# A minibinder interface with Cytospin-A

Target sequence, from Cytospin-A: SQKIDITNFSSSWNDGLAFCAVLHTYLPAHIPYQELGSQDKRRNFTLAFQAAESVGIKCTLDLNEMAHTERPDWQSVMTYVTAIYKYFET

Starting design, a minibinder of 90 residues: EEEEEEDEEEEEDEEELKREFQEGFREFKRENAGLPGLRLLLKLMVFAAEEGEGLLEHFRNNPRAYRRLDALLEDLADKFAAELQAEMEQ

The two are predicted to dock like this:
Amino acid sequence: SQKIDITNFSSSWNDGLAFCAVLHTYLPAHIPYQELGSQDKRRNFTLAFQAAESVGIKCTLDLNEMAHTERPDWQSVMTYVTAIYKYFET
Amino acid sequence: EEEEEEDEEEEEDEEELKREFQEGFREFKRENAGLPGLRLLLKLMVFAAEEGEGLLEHFRNNPRAYRRLDALLEDLADKFAAELQAEMEQ
Repeated sequence: SQKIDITNFSSSWNDGLAFCAVLHTYLPAHIPYQELGSQDKRRNFTLAFQAAESVGIKCTLDLNEMAHTERPDWQSVMTYVTAIYKYFET
Repeated sequence: EEEEEEDEEEEEDEEELKREFQEGFREFKRENAGLPGLRLLLKLMVFAAEEGEGLLEHFRNNPRAYRRLDALLEDLADKFAAELQAEMEQ
């Protein structure tokens, strides 16, 4: 399986894989996680954001901004990920 | 003289806020011992988002202090995430 290394709430999220790991946990059919790598950031973000949108979780992040930022704003990352968590876990 | 007193008061508030956040993390670890890897990290993110928001709320009208405390809390949250990730790899 694809190993993920999440050690912060900013740069660990800048290639889209962490978002895919989260969404794969809840929506495994939407994310071909075993095939993904860090090299195609835009594909990773697109897959994750589209999976979340498919169940009605509004994307609060801008894909172009995320793909060009090495250290995305941690509050923005937390806002989106906690919305995913709360949708599925509460 | 007034500005110096405000800076000293802000530093003391920052140290108290830091301590509260760290104590909250220790309680979080105790309450969530045994959760599987990614799920634990997601709960950490929820903890950091909610606890950080509560701690920072007091400073909504002081943008300089808010930005400094936000950065301090991010640094602490990064350390929390790294600690949990390292423990899961053992």

The site on the target is largely hydrophobic. Its helices supply Val22, Tyr26, Trp74, Met78, Val81, Thr82 and Tyr85, and loop residues near its N-terminus add Thr7, Asn8, Phe9 and Trp13. The target's Arg71, Lys86 and Glu89 offer charged partners. The binder meets this surface with helices 2 and 3.

None of these binders has been made or tested, so every structure and binding effect here is a prediction. Each round applies one or more substitutions to the baseline, the best design up to that point, and is compared with it.

## Helices 2 and 3 and their polar contacts

Introduced into the binder in round 1, Leu38Phe + Ala77Gly gives a lower predicted affinity. On helix 2, Phe38 keeps the leucine's contacts with target Ala21 and Val22 and also reaches Ile6. On helix 3, Ala77 rests against target Phe9 and Trp74, whereas glycine only grazes Phe9. Binder Leu44 also loses target Phe9, and binder Glu74 loses its salt bridge to target Arg71. Removing the alanine's methyl group may cost both packing and helix stability, but this round cannot separate the two substitutions. The starting design remains the baseline.

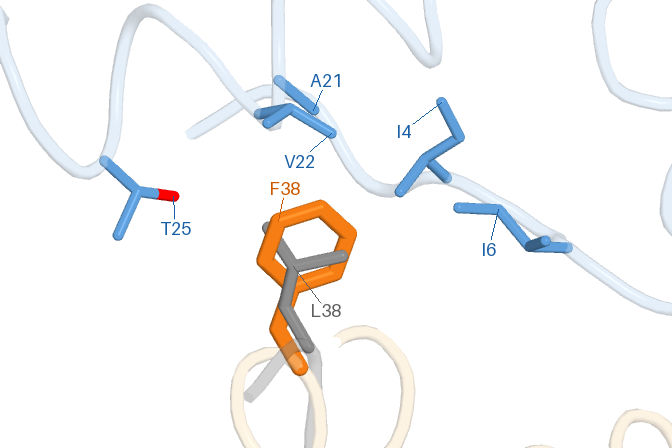
Leu38Phe, with the old side chain in gray, the new one in orange, and target Ile4, Ile6, Ala21, Val22 and Thr25 in blue. These views use one predicted model apiece and draw its polar contacts as dashes; the discussion ignores those that don't recur across predictions.

Round 2 evaluates Lys43Arg + Asp78Val, which hurts predicted binding severely. In the baseline, binder Lys43 lies against target Tyr85 and binder Asp78 against target Asn8. The variant cannot be placed reliably on the target, so there are no new contacts to explain the loss or assign it to either substitution.

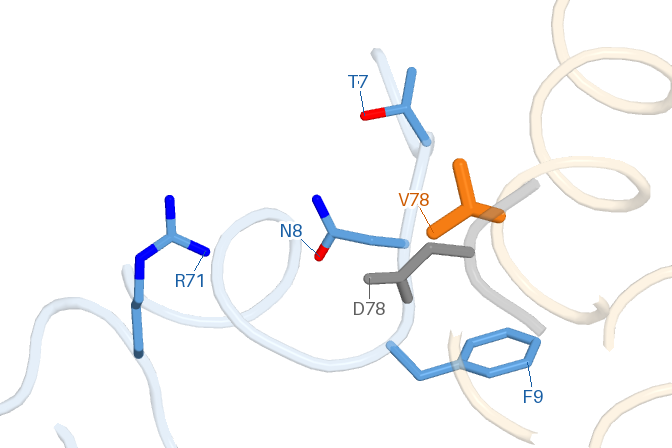
Asp78Val with target Thr7, Asn8, Phe9 and Arg71.

For the Arg39Lys variant in round 3, the modelled strength of binding stays about the same. Arginine both rests against target Glu89 and forms a salt bridge with it, while lysine keeps only the bridge. Binder Met45 also picks up target Val77. Either positive side chain appears adequate here, and the baseline keeps Arg39.

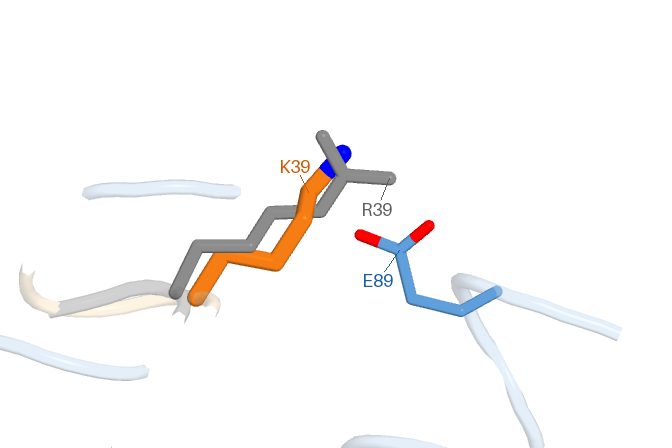
Arg39Lys with target Glu89.

In round 4, Leu56Glu + Gln85Glu moves predicted binding downward. Binder Leu56 only brushes target Gln75, and its replacement finds no lasting partner. Binder Glu85 keeps the glutamine's contact with target Thr7 and gains a salt bridge to Lys3, but sits close to the negative Asp5. Elsewhere, the salt bridges to target Lys86 and Arg71 disappear. Repulsion and these losses may outweigh the new attraction, and the pair is dropped.

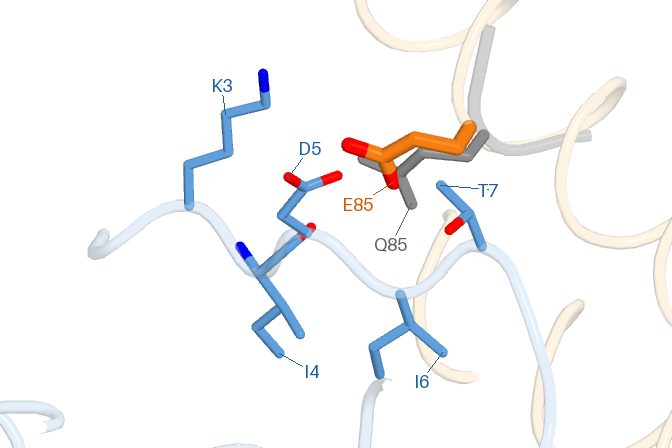
Gln85Glu with target Lys3, Ile4, Asp5, Ile6 and Thr7.

## Around the target's Phe9 and Trp74

Round 5 introduces Asp70Leu + Ala81Arg, and the computed affinity is badly compromised. In the baseline, binder Asp70 hydrogen bonds to target Trp74 and Gln75, and binder Ala81 fits against target Thr7 and Phe9. Leucine cannot make side-chain hydrogen bonds, and arginine brings bulk and charge to a spot that held a methyl group. Either could be responsible, but the variant yields no dependable bound structure to inspect.

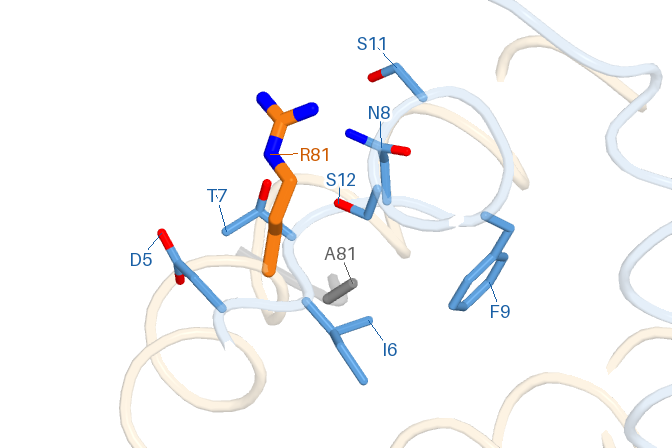
Ala81Arg laid onto the earlier design's pose, with target residues including Ile6, Thr7, Asn8 and Phe9.

Round 6 evaluates Glu74Lys + Ala81Tyr, which greatly hurts predicted binding. Binder Lys74 still touches target Trp74, but a positive charge replaces the negative one that paired with target Arg71. Tyr81 retains target Thr7 and Phe9 and adds Ile6, including a hydrogen bond to its backbone, while binder Gln85 loses target Thr7. The charge reversal, the large ring or both may cost more than the added contacts return.

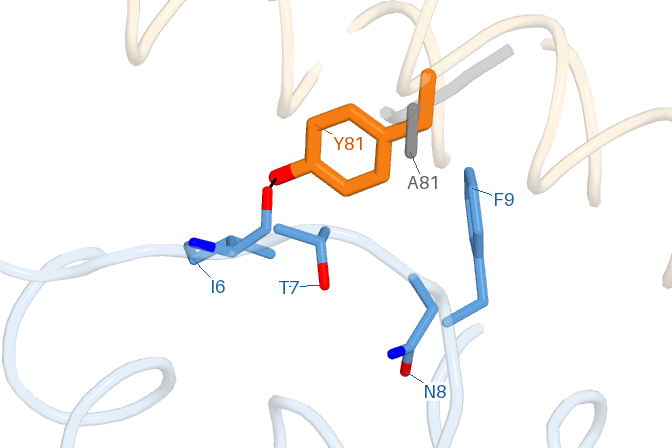
Ala81Tyr with target Ile6, Thr7, Asn8 and Phe9.

For the Met45Leu variant in round 7, the predicted strength of binding shrinks sharply. Binder Met45 reaches into a hydrophobic cluster of target Phe9, Trp13, Met78 and Val81. Leucine keeps the others but misses Met78, and the salt bridge to target Arg71 is lost elsewhere. Both side chains are nonpolar, so shape is the likely issue: the long, flexible methionine seems to fill this space better than a shorter, branched chain. Met45 stays.

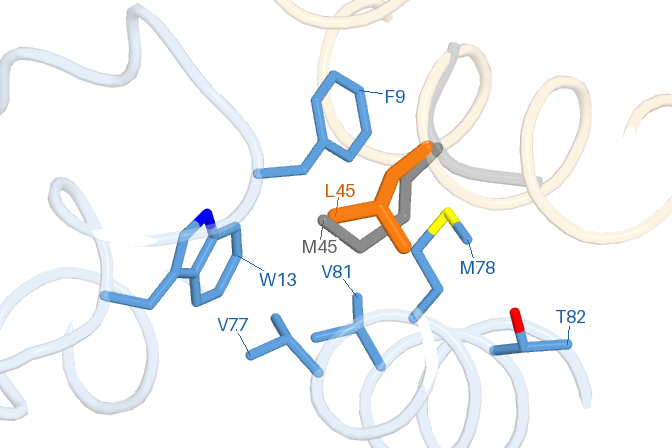
Met45Leu with target Phe9, Trp13, Val77, Met78, Val81 and Thr82.

In round 8, Ala81Leu sends expected binding downward. Leucine extends the alanine's contacts from target Thr7 and Phe9 to Ile6 and Asn8. However, binder Leu44 comes away from target Phe9, and binder Gln85 from target Thr7. In this background, the larger side chain may gain its hold on the loop at the expense of other residues. The baseline is still the starting design.

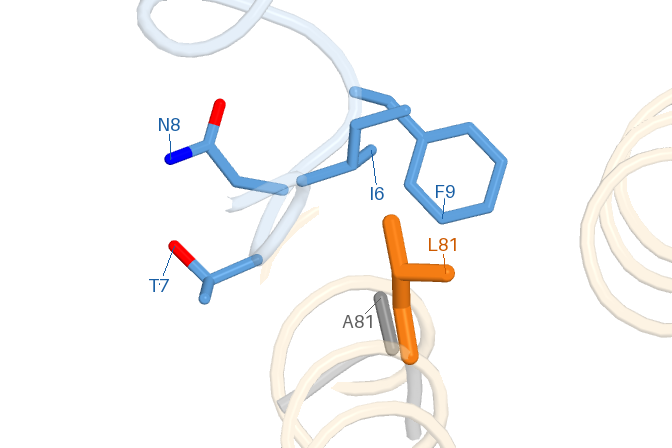
Ala81Leu with target Ile6, Thr7, Asn8 and Phe9.

Introduced in round 9, Asp78Tyr + Ala81Phe gives a far lower predicted affinity. The original residues lie about a helical turn apart and face target Thr7, Asn8 and Phe9. Two aromatic rings could crowd this stretch of loop, although the variant's placement is too uncertain to show it.

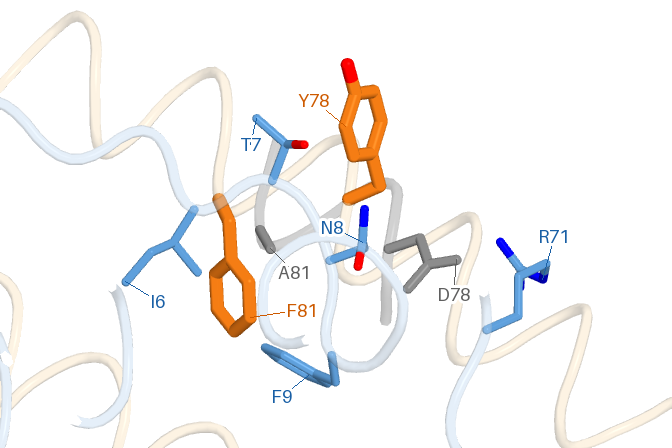
Asp78Tyr + Ala81Phe laid onto the earlier design's pose, with target Ile6, Thr7, Asn8, Phe9 and Arg71.

Round 10 evaluates Ala48Val + Glu74Phe, which hurts modelled binding badly. Where Ala48 only skims target Phe9 and Met78, valine engages both, along with Trp74. Binder Phe74 touches target Ser10 and Trp74 but gives up the salt bridge to Arg71. Meanwhile, binder Leu73 and Ala77 both lose target Trp74, suggesting that added bulk disturbs how helix 3 sits against that ring. Neither substitution is kept.

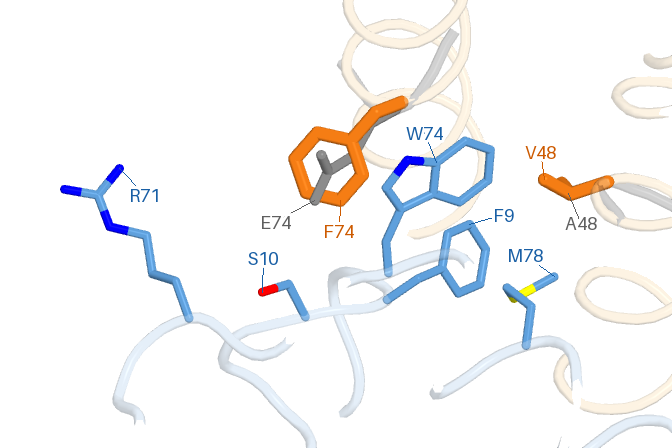
Ala48Val + Glu74Phe with target Phe9, Ser10, Arg71, Trp74 and Met78.

## The target helix bearing Val22 and Tyr26

For the Leu38Phe + Ala81Leu variant in round 11, the predicted strength of binding grows. Phe38 keeps target Val22 and exchanges Ala21 for Ile4 and Thr25, while Leu81 again spans the target loop from Ile6 to Phe9. Binder Met45 trades target Val81 for Ile6, binder Leu44 leaves target Phe9, and binder Asp70 loses its hydrogen bond to target Gln75.

Since Ala81Leu alone is unfavorable in round 8, Phe38 is what improves the Leu81 design, perhaps by seating helix 2 differently. Whether Phe38 needs Leu81 is unknown, because its other appearance includes Ala77Gly. Both substitutions enter the new baseline.

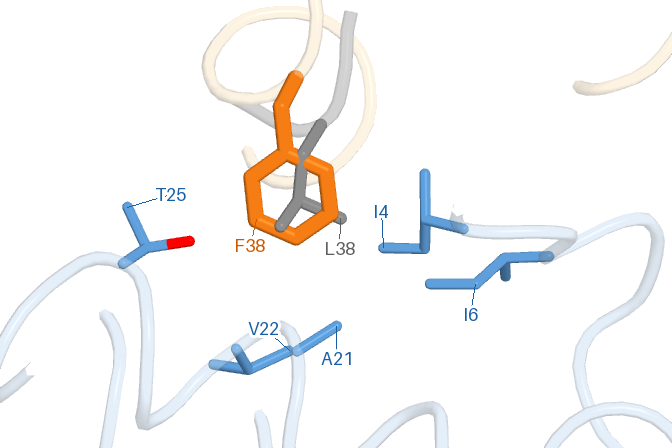
Leu38Phe with target Ile4, Ile6, Ala21, Val22 and Thr25.

In round 12, Leu42Gln takes predicted binding steeply downward. Binder Leu42 nestles among target Val22, Tyr26 and Tyr85. Glutamine keeps Tyr85 and hydrogen bonds to Tyr26, but the nonpolar contacts with Val22 and Tyr26 go, and binder Phe38 also loses target Val22. The hydrogen bond probably cannot repay the lost packing and the cost of taking an amide out of water. Leu42 stays.

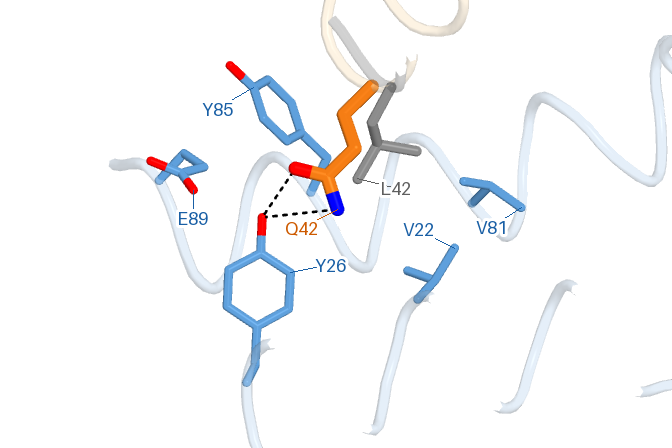
Leu42Gln with target Val22, Tyr26, Val81, Tyr85 and Glu89.

## Near the target's Arg71 and Glu89

Introduced in round 13, Glu74Leu gives a predicted affinity that is roughly conserved. Leucine cannot pair with target Arg71, but it stays against Trp74 and adds Phe9. Either the salt bridge contributes little or the new nonpolar contact compensates. This suggests that losing the bridge is not enough to explain rounds 6 and 10, although those start from a different baseline. Binder Glu74 is retained.

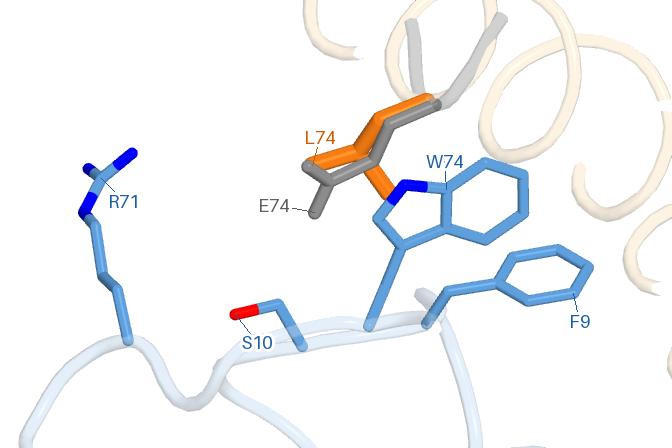
Glu74Leu with target Phe9, Ser10, Arg71 and Trp74.

Round 14 evaluates Arg39Met, which neither clearly helps nor hurts computed binding. Methionine lies against target Glu89 without a salt bridge, and binder Asp70 regains its hydrogen bond to target Gln75. Together with the lysine variant, this suggests that a long, flexible side chain serves here with or without a charge. The baseline is unchanged.

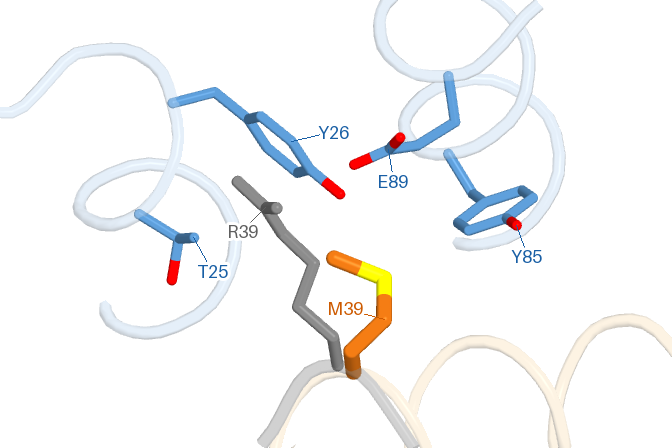
Arg39Met with target Thr25, Tyr26, Tyr85 and Glu89.

## The target's Met78 and Phe9, and the binder helices

For the Ala49Gly variant in round 15, the expected strength of binding grows. Binder Ala49 bears on target Met78, whereas glycine makes only glancing contact with Met78 and Gln75. Binder Met45 returns to target Val81 and leaves Ile6, while binder Phe38 loses target Ile4 and binder Ala48 loses target Phe9. Glycine usually destabilizes a helix, but removing this methyl group may let helix 2 settle more favorably around target Met78. Gly49 joins the baseline.

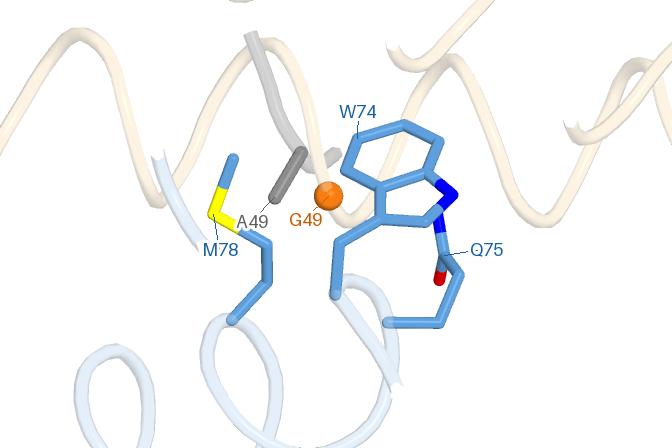
Ala49Gly with target Trp74, Gln75 and Met78.

In round 16, Leu41Phe drives predicted binding far downward. Binder Leu41 leans on target Phe9, while phenylalanine contacts target Ile6 instead. The larger, rigid ring may not fit the leucine's place beside Phe9, and its new partner appears to be a poor replacement. Leu41 stays.

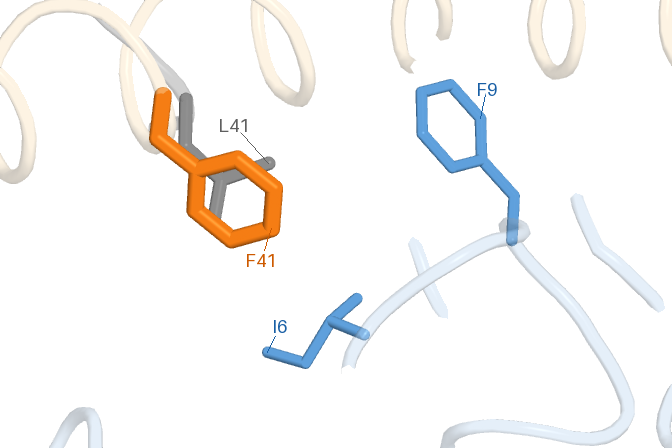
Leu41Phe with target Ile6 and Phe9.

Introduced into helix 1 in round 17, Phe21Leu gives a much weaker predicted affinity. Neither side chain has a persistent contact with the target. Contacts along the target loop shift nonetheless: binder Asp78 gains a hydrogen bond to the backbone of target Phe9, and binder Gln85 loses one to that of target Ile6. These changes do not explain so large a loss. Phe21 may support the binder's own fold, and it is retained.

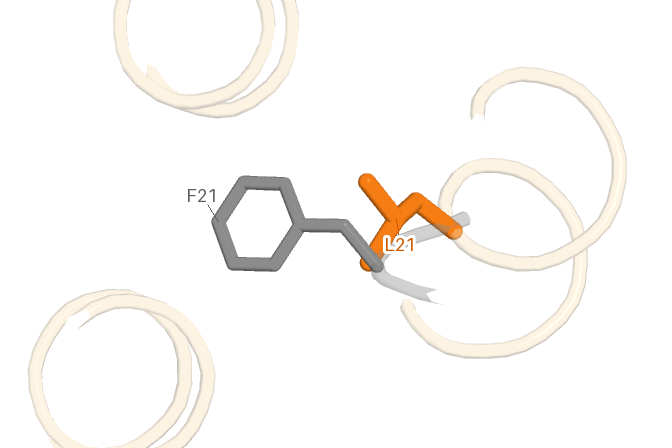
Phe21Leu, with no target residue near enough to be drawn.

Round 18 evaluates Gly49Ser + Ala77Ile, which severely hurts predicted binding. Serine restores side-chain contact with target Met78. Isoleucine keeps the alanine's contact with target Phe9 and adds Trp74 and Met78. Both substitutions put more bulk against the same methionine, so crowding is plausible, although their effects cannot be separated. Neither is carried forward.

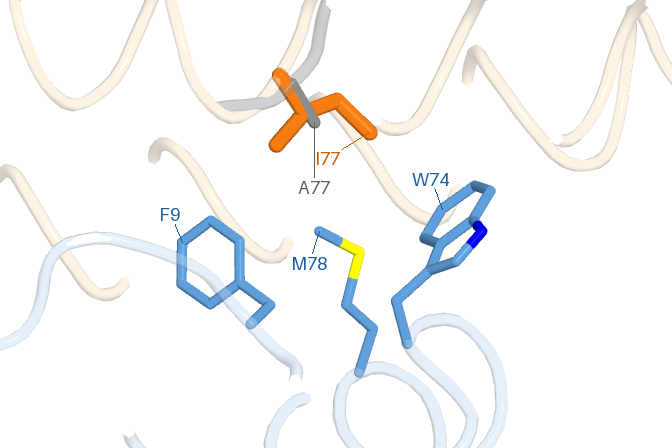
Ala77Ile with target Phe9, Trp74 and Met78.

## The interface as a whole

The best design carries Leu38Phe + Ala49Gly + Ala81Leu. It is predicted to bind far better than the starting design, and its interface is modelled with confidence.

Final sequence: EEEEEEDEEEEEDEEELKREFQEGFREFKRENAGLPGFRLLLKLMVFAGEEGEGLLEHFRNNPRAYRRLDALLEDLADKFLAELQAEMEQ

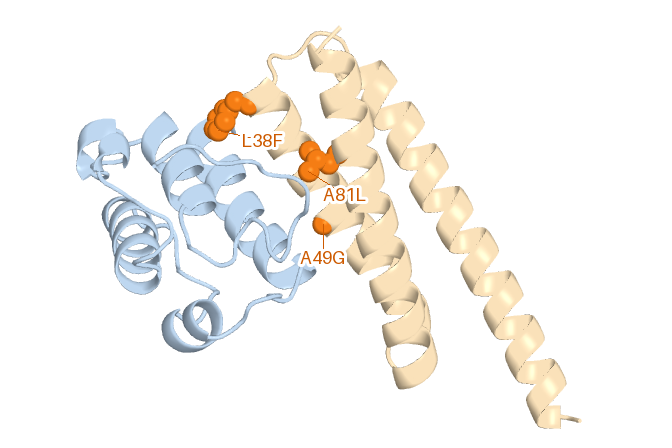
The final complex, with the target in pale blue, the binder in pale orange and the changes Leu38Phe + Ala49Gly + Ala81Leu as orange spheres.

The predictions favor a closely fitted hydrophobic face on binder helix 2. It needs leucine at 41 against target Phe9, leucine at 42 among target Val22, Tyr26 and Tyr85, and a flexible methionine at 45 reaching target Phe9, Trp13, Met78 and Val81. A ring at 41, an amide at 42 or a branched leucine at 45 each carries a large predicted cost. Binder Phe21 is also worth preserving, although it lies outside the interface.

Phenylalanine at binder position 38, against target Val22, Thr25 and Tyr26, is favored in combination with leucine at 81 along the target loop. Leucine at 81 is unfavorable alone, and arginine or an aromatic ring there appears only in pairs predicted to bind far worse. The models prefer glycine at 49, and neither pair that replaces alanine at 77 fares well.

The salt bridges from binder positions 39 and 74 appear replaceable by nonpolar contacts, with little predicted gain or loss. Overall, the predictions favor preserving the hydrophobic fit and avoiding extra bulk around target Trp74 and Met78, even when that bulk adds contacts.